Tuning a minibinder against Regulator of ribonuclease activity A

The starting design is a 63-residue minibinder that rests two helices against Regulator of ribonuclease activity A from Escherichia coli. All structures and binding changes here are computed predictions, not experimental observations.

Starting binder: SEEFRARMRAWKQYKKRLQRRLLKRYRALKAQGASAGQMRAHKRFVRQQVAKLRAMKQRILAQ

Target: MKYDTSELCDIYQEDVNVVEPLFSNFGGRASFGGQIITVKCFEDNGLLYDLLEQNGRGRVLVVDGGGSVRRALVDAELARLAVQNEWEGLVIYGAVRQVDDLEELDIGIQAMAAIPVGAAGEGIGESDVRVNFGGVTFFSGDHLYADNTGIILSEDPLDIE

Structure prediction before any mutation:
Amino acid sequence: MKYDTSELCDIYQEDVNVVEPLFSNFGGRASFGGQIITVKCFEDNGLLYDLLEQNGRGRVLVVDGGGSVRRALVDAELARLAVQNEWEGLVIYGAVRQVDDLEELDIGIQAMAAIPVGAAGEGIGESDVRVNFGGVTFFSGDHLYADNTGIILSEDPLDIE
Amino acid sequence: SEEFRARMRAWKQYKKRLQRRLLKRYRALKAQGASAGQMRAHKRFVRQQVAKLRAMKQRILAQ
Repeated sequence: MKYDTSELCDIYQEDVNVVEPLFSNFGGRASFGGQIITVKCFEDNGLLYDLLEQNGRGRVLVVDGGGSVRRALVDAELARLAVQNEWEGLVIYGAVRQVDDLEELDIGIQAMAAIPVGAAGEGIGESDVRVNFGGVTFFSGDHLYADNTGIILSEDPLDIE
Repeated sequence: SEEFRARMRAWKQYKKRLQRRLLKRYRALKAQGASAGQMRAHKRFVRQQVAKLRAMKQRILAQ
């Protein structure tokens, strides 16, 4: 396991912010982390395609979907694109679908729920903006660490080596 | 004051080194298959070290 969020919280305490336990991991990678890129979009995943087609090595995409669980922002097609481009993981304040396919992929996918209805693809939203959910404010460039216990965020990288 | 800033910088450097040592200690214990008792003792040690780190900061802030 790459990260142990419980141990990191014990050691780093006030240096980390703990995201509220609203999420489950739908992906095949239990532990992941990296420097985040933020995006805000509502029931529209067009910007996610634009971001995830970039080189994702060492990166995590943080999606503020407004907490909507009415339409899935991430499906198997989008998740395979993220794996192809070496993203470490996705954190979705929103929903996903095709979860039986997602669990086979070598990527972390923390999301609120599964719903079989898909989102629009118009590309409406904003990237690299401050987003707030789970009691935490996320800025592009922050460092995220996750496992099946939870998600933590720090402004500076933790010295994990 | 300049003395205060110097003490805070020293404390921050000590904090970073301590946190690194504690994490390395944890990983070494896991890699060697440490017992539940050894892991419990490690957790106690971490709590003690973090409490001391906090107390050091509070003494600096009280000046």

Binder residues Q19, L22, L23 and V46 gather around target I11. On the first helix, K15 and R20 form salt bridges with target D15 and D159, while Y26 lies against target D4 and E7. On the second, V50 and R54 meet target Q13. Each mutant is made from, and compared with, the best binder so far, called the baseline.

Problem: L22 touches target I11, and V50 touches target Q13. Does the L22W, V50Y mutant bind more tightly than the starting design?

Solution: Yes, it is predicted to, and it becomes the baseline. W22 keeps the contact with target I11, while Y50 hydrogen-bonds to that residue's backbone and lies against target Q13 and E14. Larger rings plausibly cover more surface, though this mutant cannot separate their contributions.

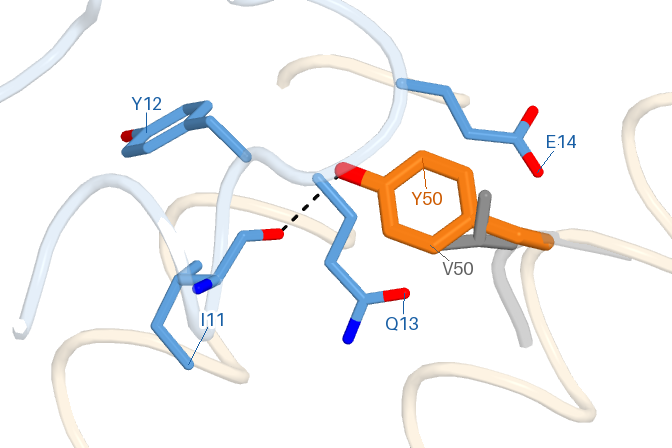
V50Y, with the old side chain overlaid in gray, the new one in orange, and target I11, Y12, Q13 and E14 in blue. Here and below, any dashes link polar atoms that lie close in one sampled model; only those that persist from model to model count as bonds in the text.

Problem: W22 rests on target I11, and second-helix K43 on target D10. Could W22L with K43T weaken the interaction?

Solution: Yes, weaker binding is predicted. The mutant cannot be placed reliably on the target, so contacts cannot show which mutation is responsible.

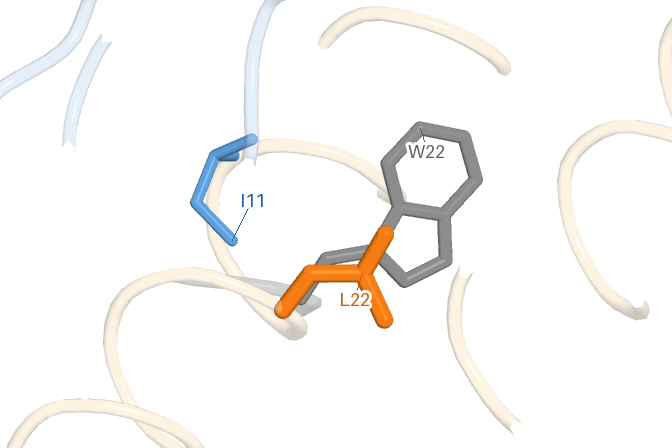
W22L beside target I11.

Problem: Y50 bonds to the backbone of target I11 and touches target Q13 and E14. Is the binder improved by Y50N?

Solution: It appears not; modelled binding worsens. N50 hydrogen-bonds to target Q13 but loses the backbone bond and the packing, probably because asparagine lacks tyrosine's reach and broad face.

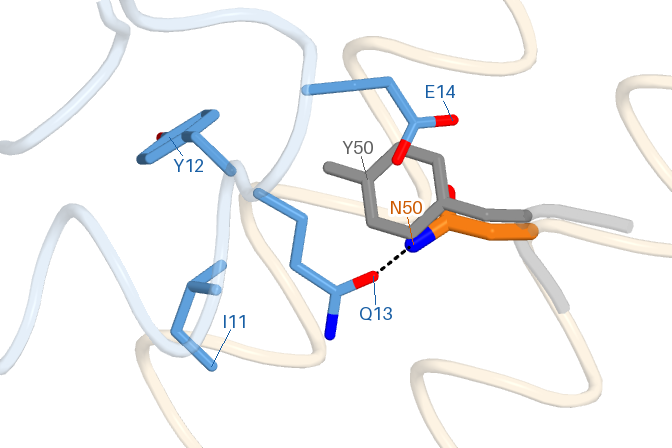
Y50N with target I11, Y12, Q13 and E14.

Problem: Q19 touches target Y12 and hydrogen-bonds to target D15, while second-helix R47 grazes target Q13. Does Q19K with R47F improve binding?

Solution: No, the pair makes predicted binding worse. No dependable bound arrangement emerges, leaving the cause unclear.

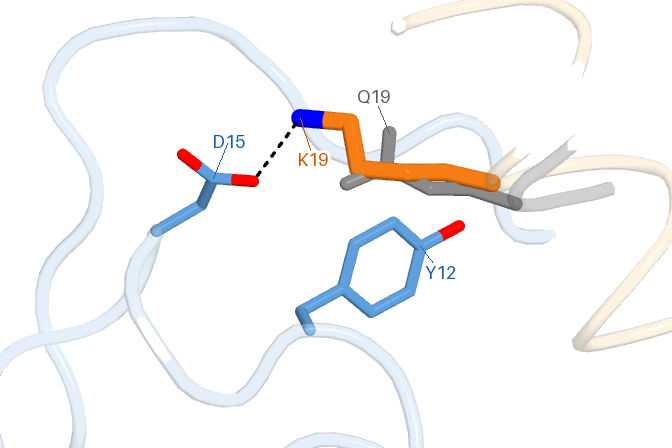
Q19K with target Y12 and D15.

Problem: W22 sits against target I11. Does a mutant carrying only W22L bind more tightly than the baseline?

Solution: No, it is expected to bind less tightly, and its placement is uncertain. This isolates the value of tryptophan, whose broad ring likely covers the hydrophobic target I11 better than leucine can.

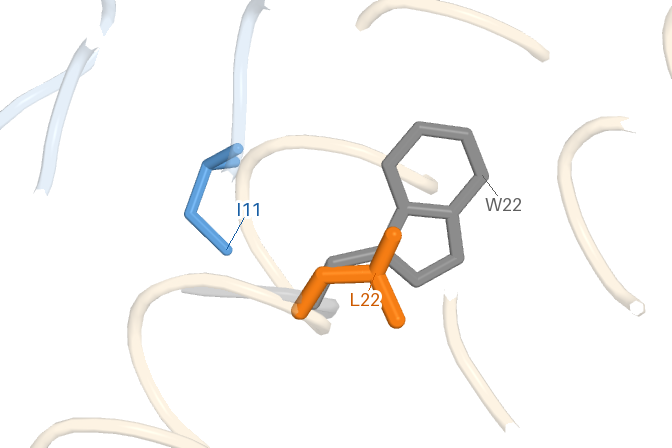
W22L next to target I11.

Problem: Y26 now touches target E7, D10 and I11, hydrogen-bonding to the aspartate. Could Y26R weaken the interaction?

Solution: Unlikely; predicted binding stays similar, and the baseline keeps Y26. R26 still touches target E7 and I11 and forms salt bridges with target E7 and D10. Charge pairing may simply replace what the ring provides.

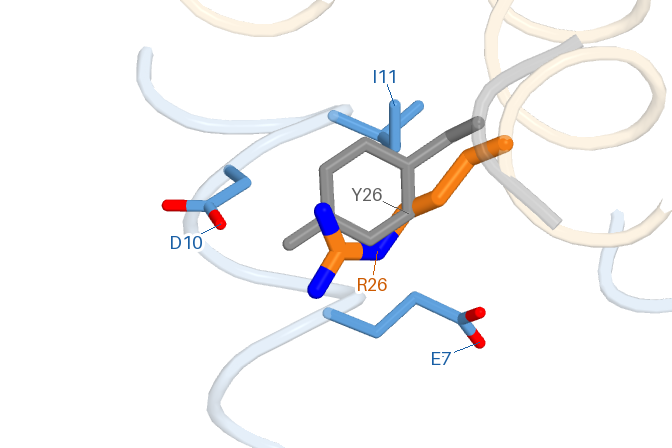
Y26R with target E7, D10 and I11.

Problem: First-helix R27 forms a salt bridge with target E7 and bonds to the backbone of target I160, while R47 brushes target Q13. Is the binder improved by R27Y with R47N?

Solution: It appears not; computed binding hardly changes, and neither is kept. Y27 skims target K2 and D4, and N47 hydrogen-bonds to target Q13. The binder shifts, pairing its K16 with target D156 as its Y26 leaves target I11. Gains and losses may cancel.

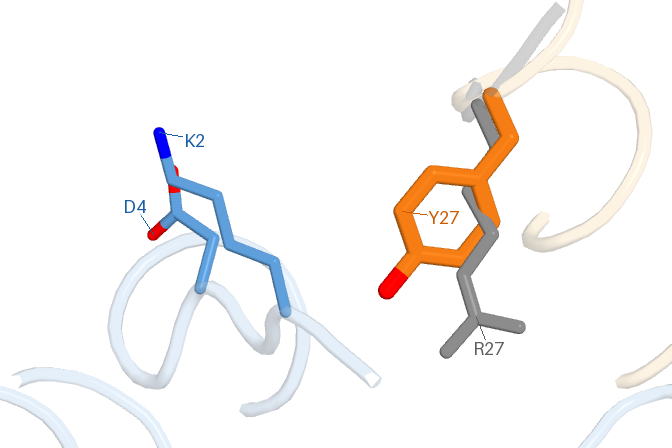
R27Y with target K2 and D4.

Problem: R54 lies against target E14 in a salt bridge. Does R54N improve binding?

Solution: No, the prediction is roughly neutral, so R54 stays. N54 makes no lasting target contact, suggesting that the salt bridge brings little net benefit, as is common for charges that water can solvate.

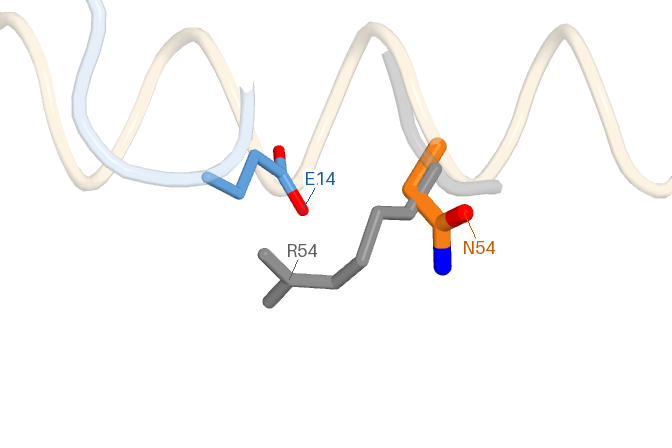
R54N near target E14.

Problem: R54Q replaces the same arginine, paired with target E14, with a longer amide. Does this mutant bind more tightly than the baseline?

Solution: Yes, modelled binding is tighter, and R54Q joins the baseline. Q54 has no stable target contact, and binder Y50 loses touch with target E14. The contacts do not explain why glutamine helps when asparagine does not.

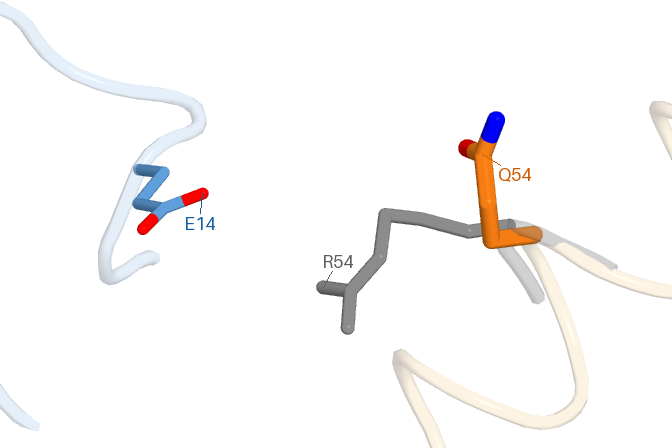
R54Q near target E14.

Problem: Y50 bonds to the backbone of target I11 and touches target Q13, while Q54 has no steady partner. Could Y50H with Q54R weaken the interaction?

Solution: Yes, it is predicted to. Yet H50 keeps both contacts, and R54 regains its salt bridge with target E14. Elsewhere, binder K30 loses a salt bridge with target D4. Undoing R54Q may account for the decline, so histidine's own effect is unresolved.

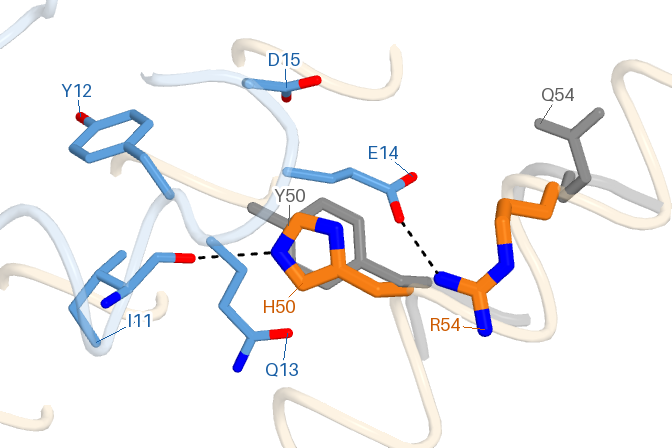
Y50H and Q54R with target I11, Y12, Q13, E14 and D15.

Problem: First-helix A10 makes no consistent contact with the target. Is the binder improved by A10L?

Solution: It appears not; predicted binding is much the same, and A10 stays. L10 also finds no partner, so its added hydrophobic surface presumably goes unused.

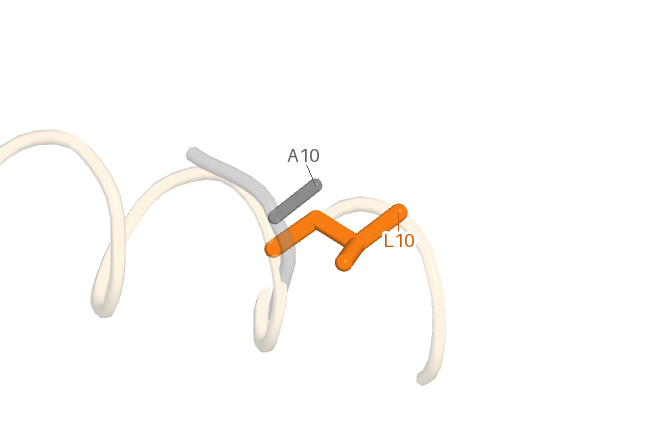
A10L, with no target residue close enough to draw.

Problem: Y26 lies across target E7, D10 and I11, with a hydrogen bond to the aspartate. Does Y26H improve binding?

Solution: No, the computed effect is about neutral, and Y26 remains. H26 touches target E7 and I11 but loses target D10. Tyrosine, arginine and histidine all share that remaining packing, which may matter more than the bond.

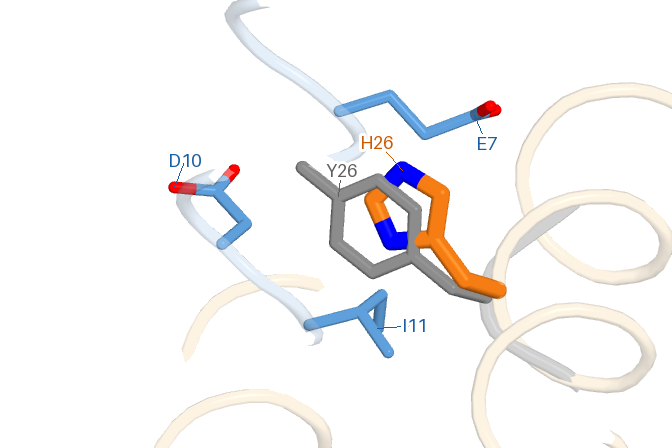
Y26H with target E7, D10 and I11.

Problem: Second-helix V46 only lightly contacts target I11 and Q13. Does the V46Y mutant bind more tightly than the baseline?

Solution: No, predicted binding is far weaker. There is no trustworthy complex to inspect, but tyrosine may be too bulky for the space that valine occupies.

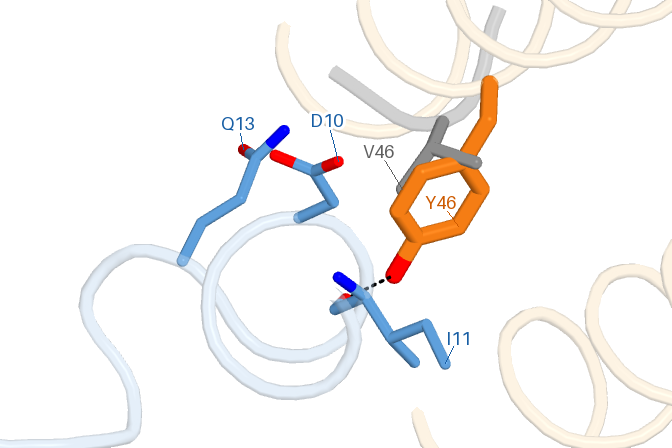
V46Y with target D10, I11 and Q13.

Problem: K43 leans on target D10. Could K43I weaken the interaction?

Solution: Unlikely; it is predicted to strengthen it greatly, and this mutant becomes the baseline. I43 still touches target D10, and its backbone now hydrogen-bonds to target Q13. A compact, branched side chain may seat the helix better than flexible lysine does, even beside an acidic residue.

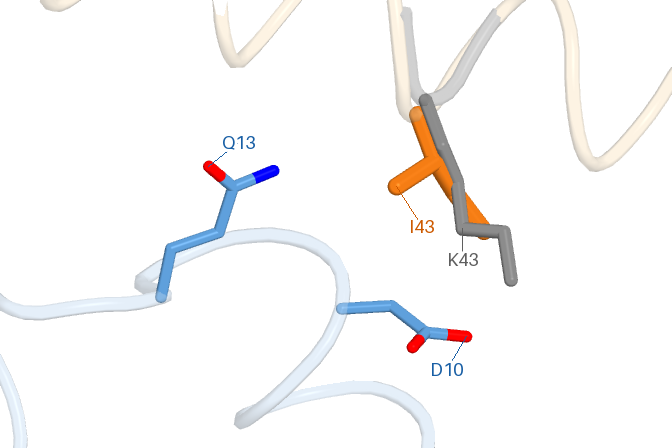
K43I with target D10 and Q13.

Problem: W22 covers target I11, while Y50 bonds to that residue's backbone and touches target Y12 and Q13. Is the binder improved by W22Y with Y50H?

Solution: It appears not; modelled binding worsens. Those contacts all persist, and H50 even adds a hydrogen bond to target Q13. Smaller rings may pack less fully, but neither mutation can be singled out.

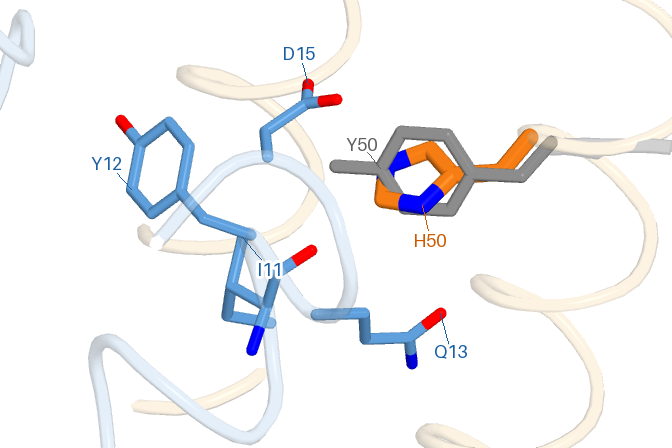
Y50H with target I11, Y12, Q13 and D15.

Problem: Second-helix Q38 has no lasting contact with the target. Does Q38E improve binding?

Solution: No, it is predicted to be roughly neutral, so Q38 stays. E38 likewise has no partner, and its charge is probably too distant from the target to matter.

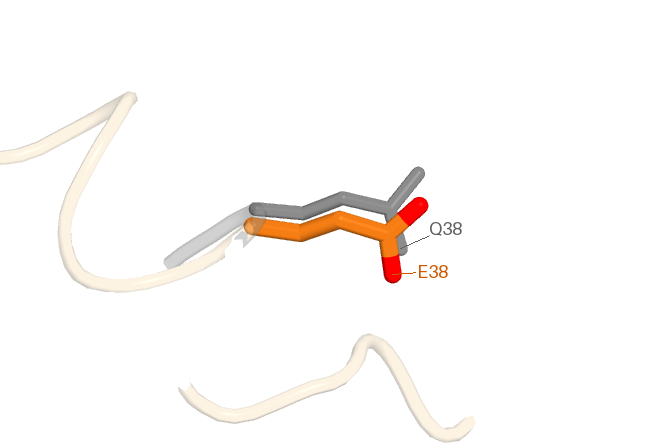
Q38E, with no target residue near enough to show.

The best design overall carries L22W, K43I, V50Y and R54Q, and is predicted to bind far better than the starting design.

Final binder: SEEFRARMRAWKQYKKRLQRRWLKRYRALKAQGASAGQMRAHIRFVRQQYAKLQAMKQRILAQ

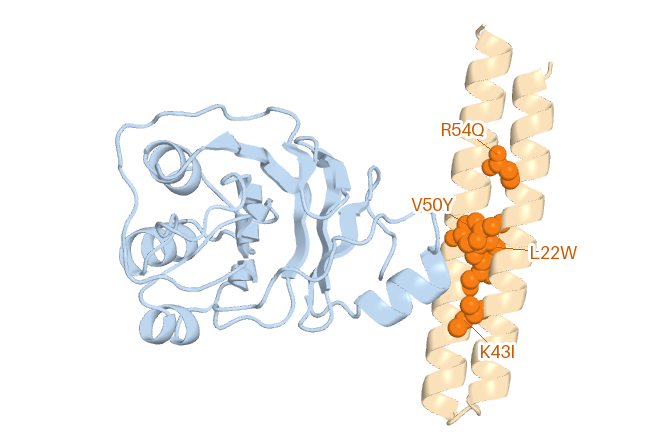
The final complex, with the target in pale blue, the binder in pale orange, and side chains that differ from the start as orange spheres.

This target presents a hydrophobic spot around I11, bordered by acidic residues. The predictions favor surrounding that spot with large aromatics: tryptophan at binder position 22, and tyrosine at 50, where it reaches the target's backbone. They strongly favor isoleucine over lysine at 43, against target D10, and prefer glutamine at 54 for reasons the contacts leave open. Position 26 accepts tyrosine, arginine or histidine. Binder Q19 and L23 add packing, while K15, R20, R27 and K30 pair with the acidic border, though none of these is tested alone.

The predictions argue against shrinking W22 to leucine or Y50 to asparagine, and especially against replacing the small V46 with a bulky tyrosine. They show no gain from the changes away from the interface at 10 and 38, and no assurance that an extra salt bridge or hydrogen bond makes a better binder.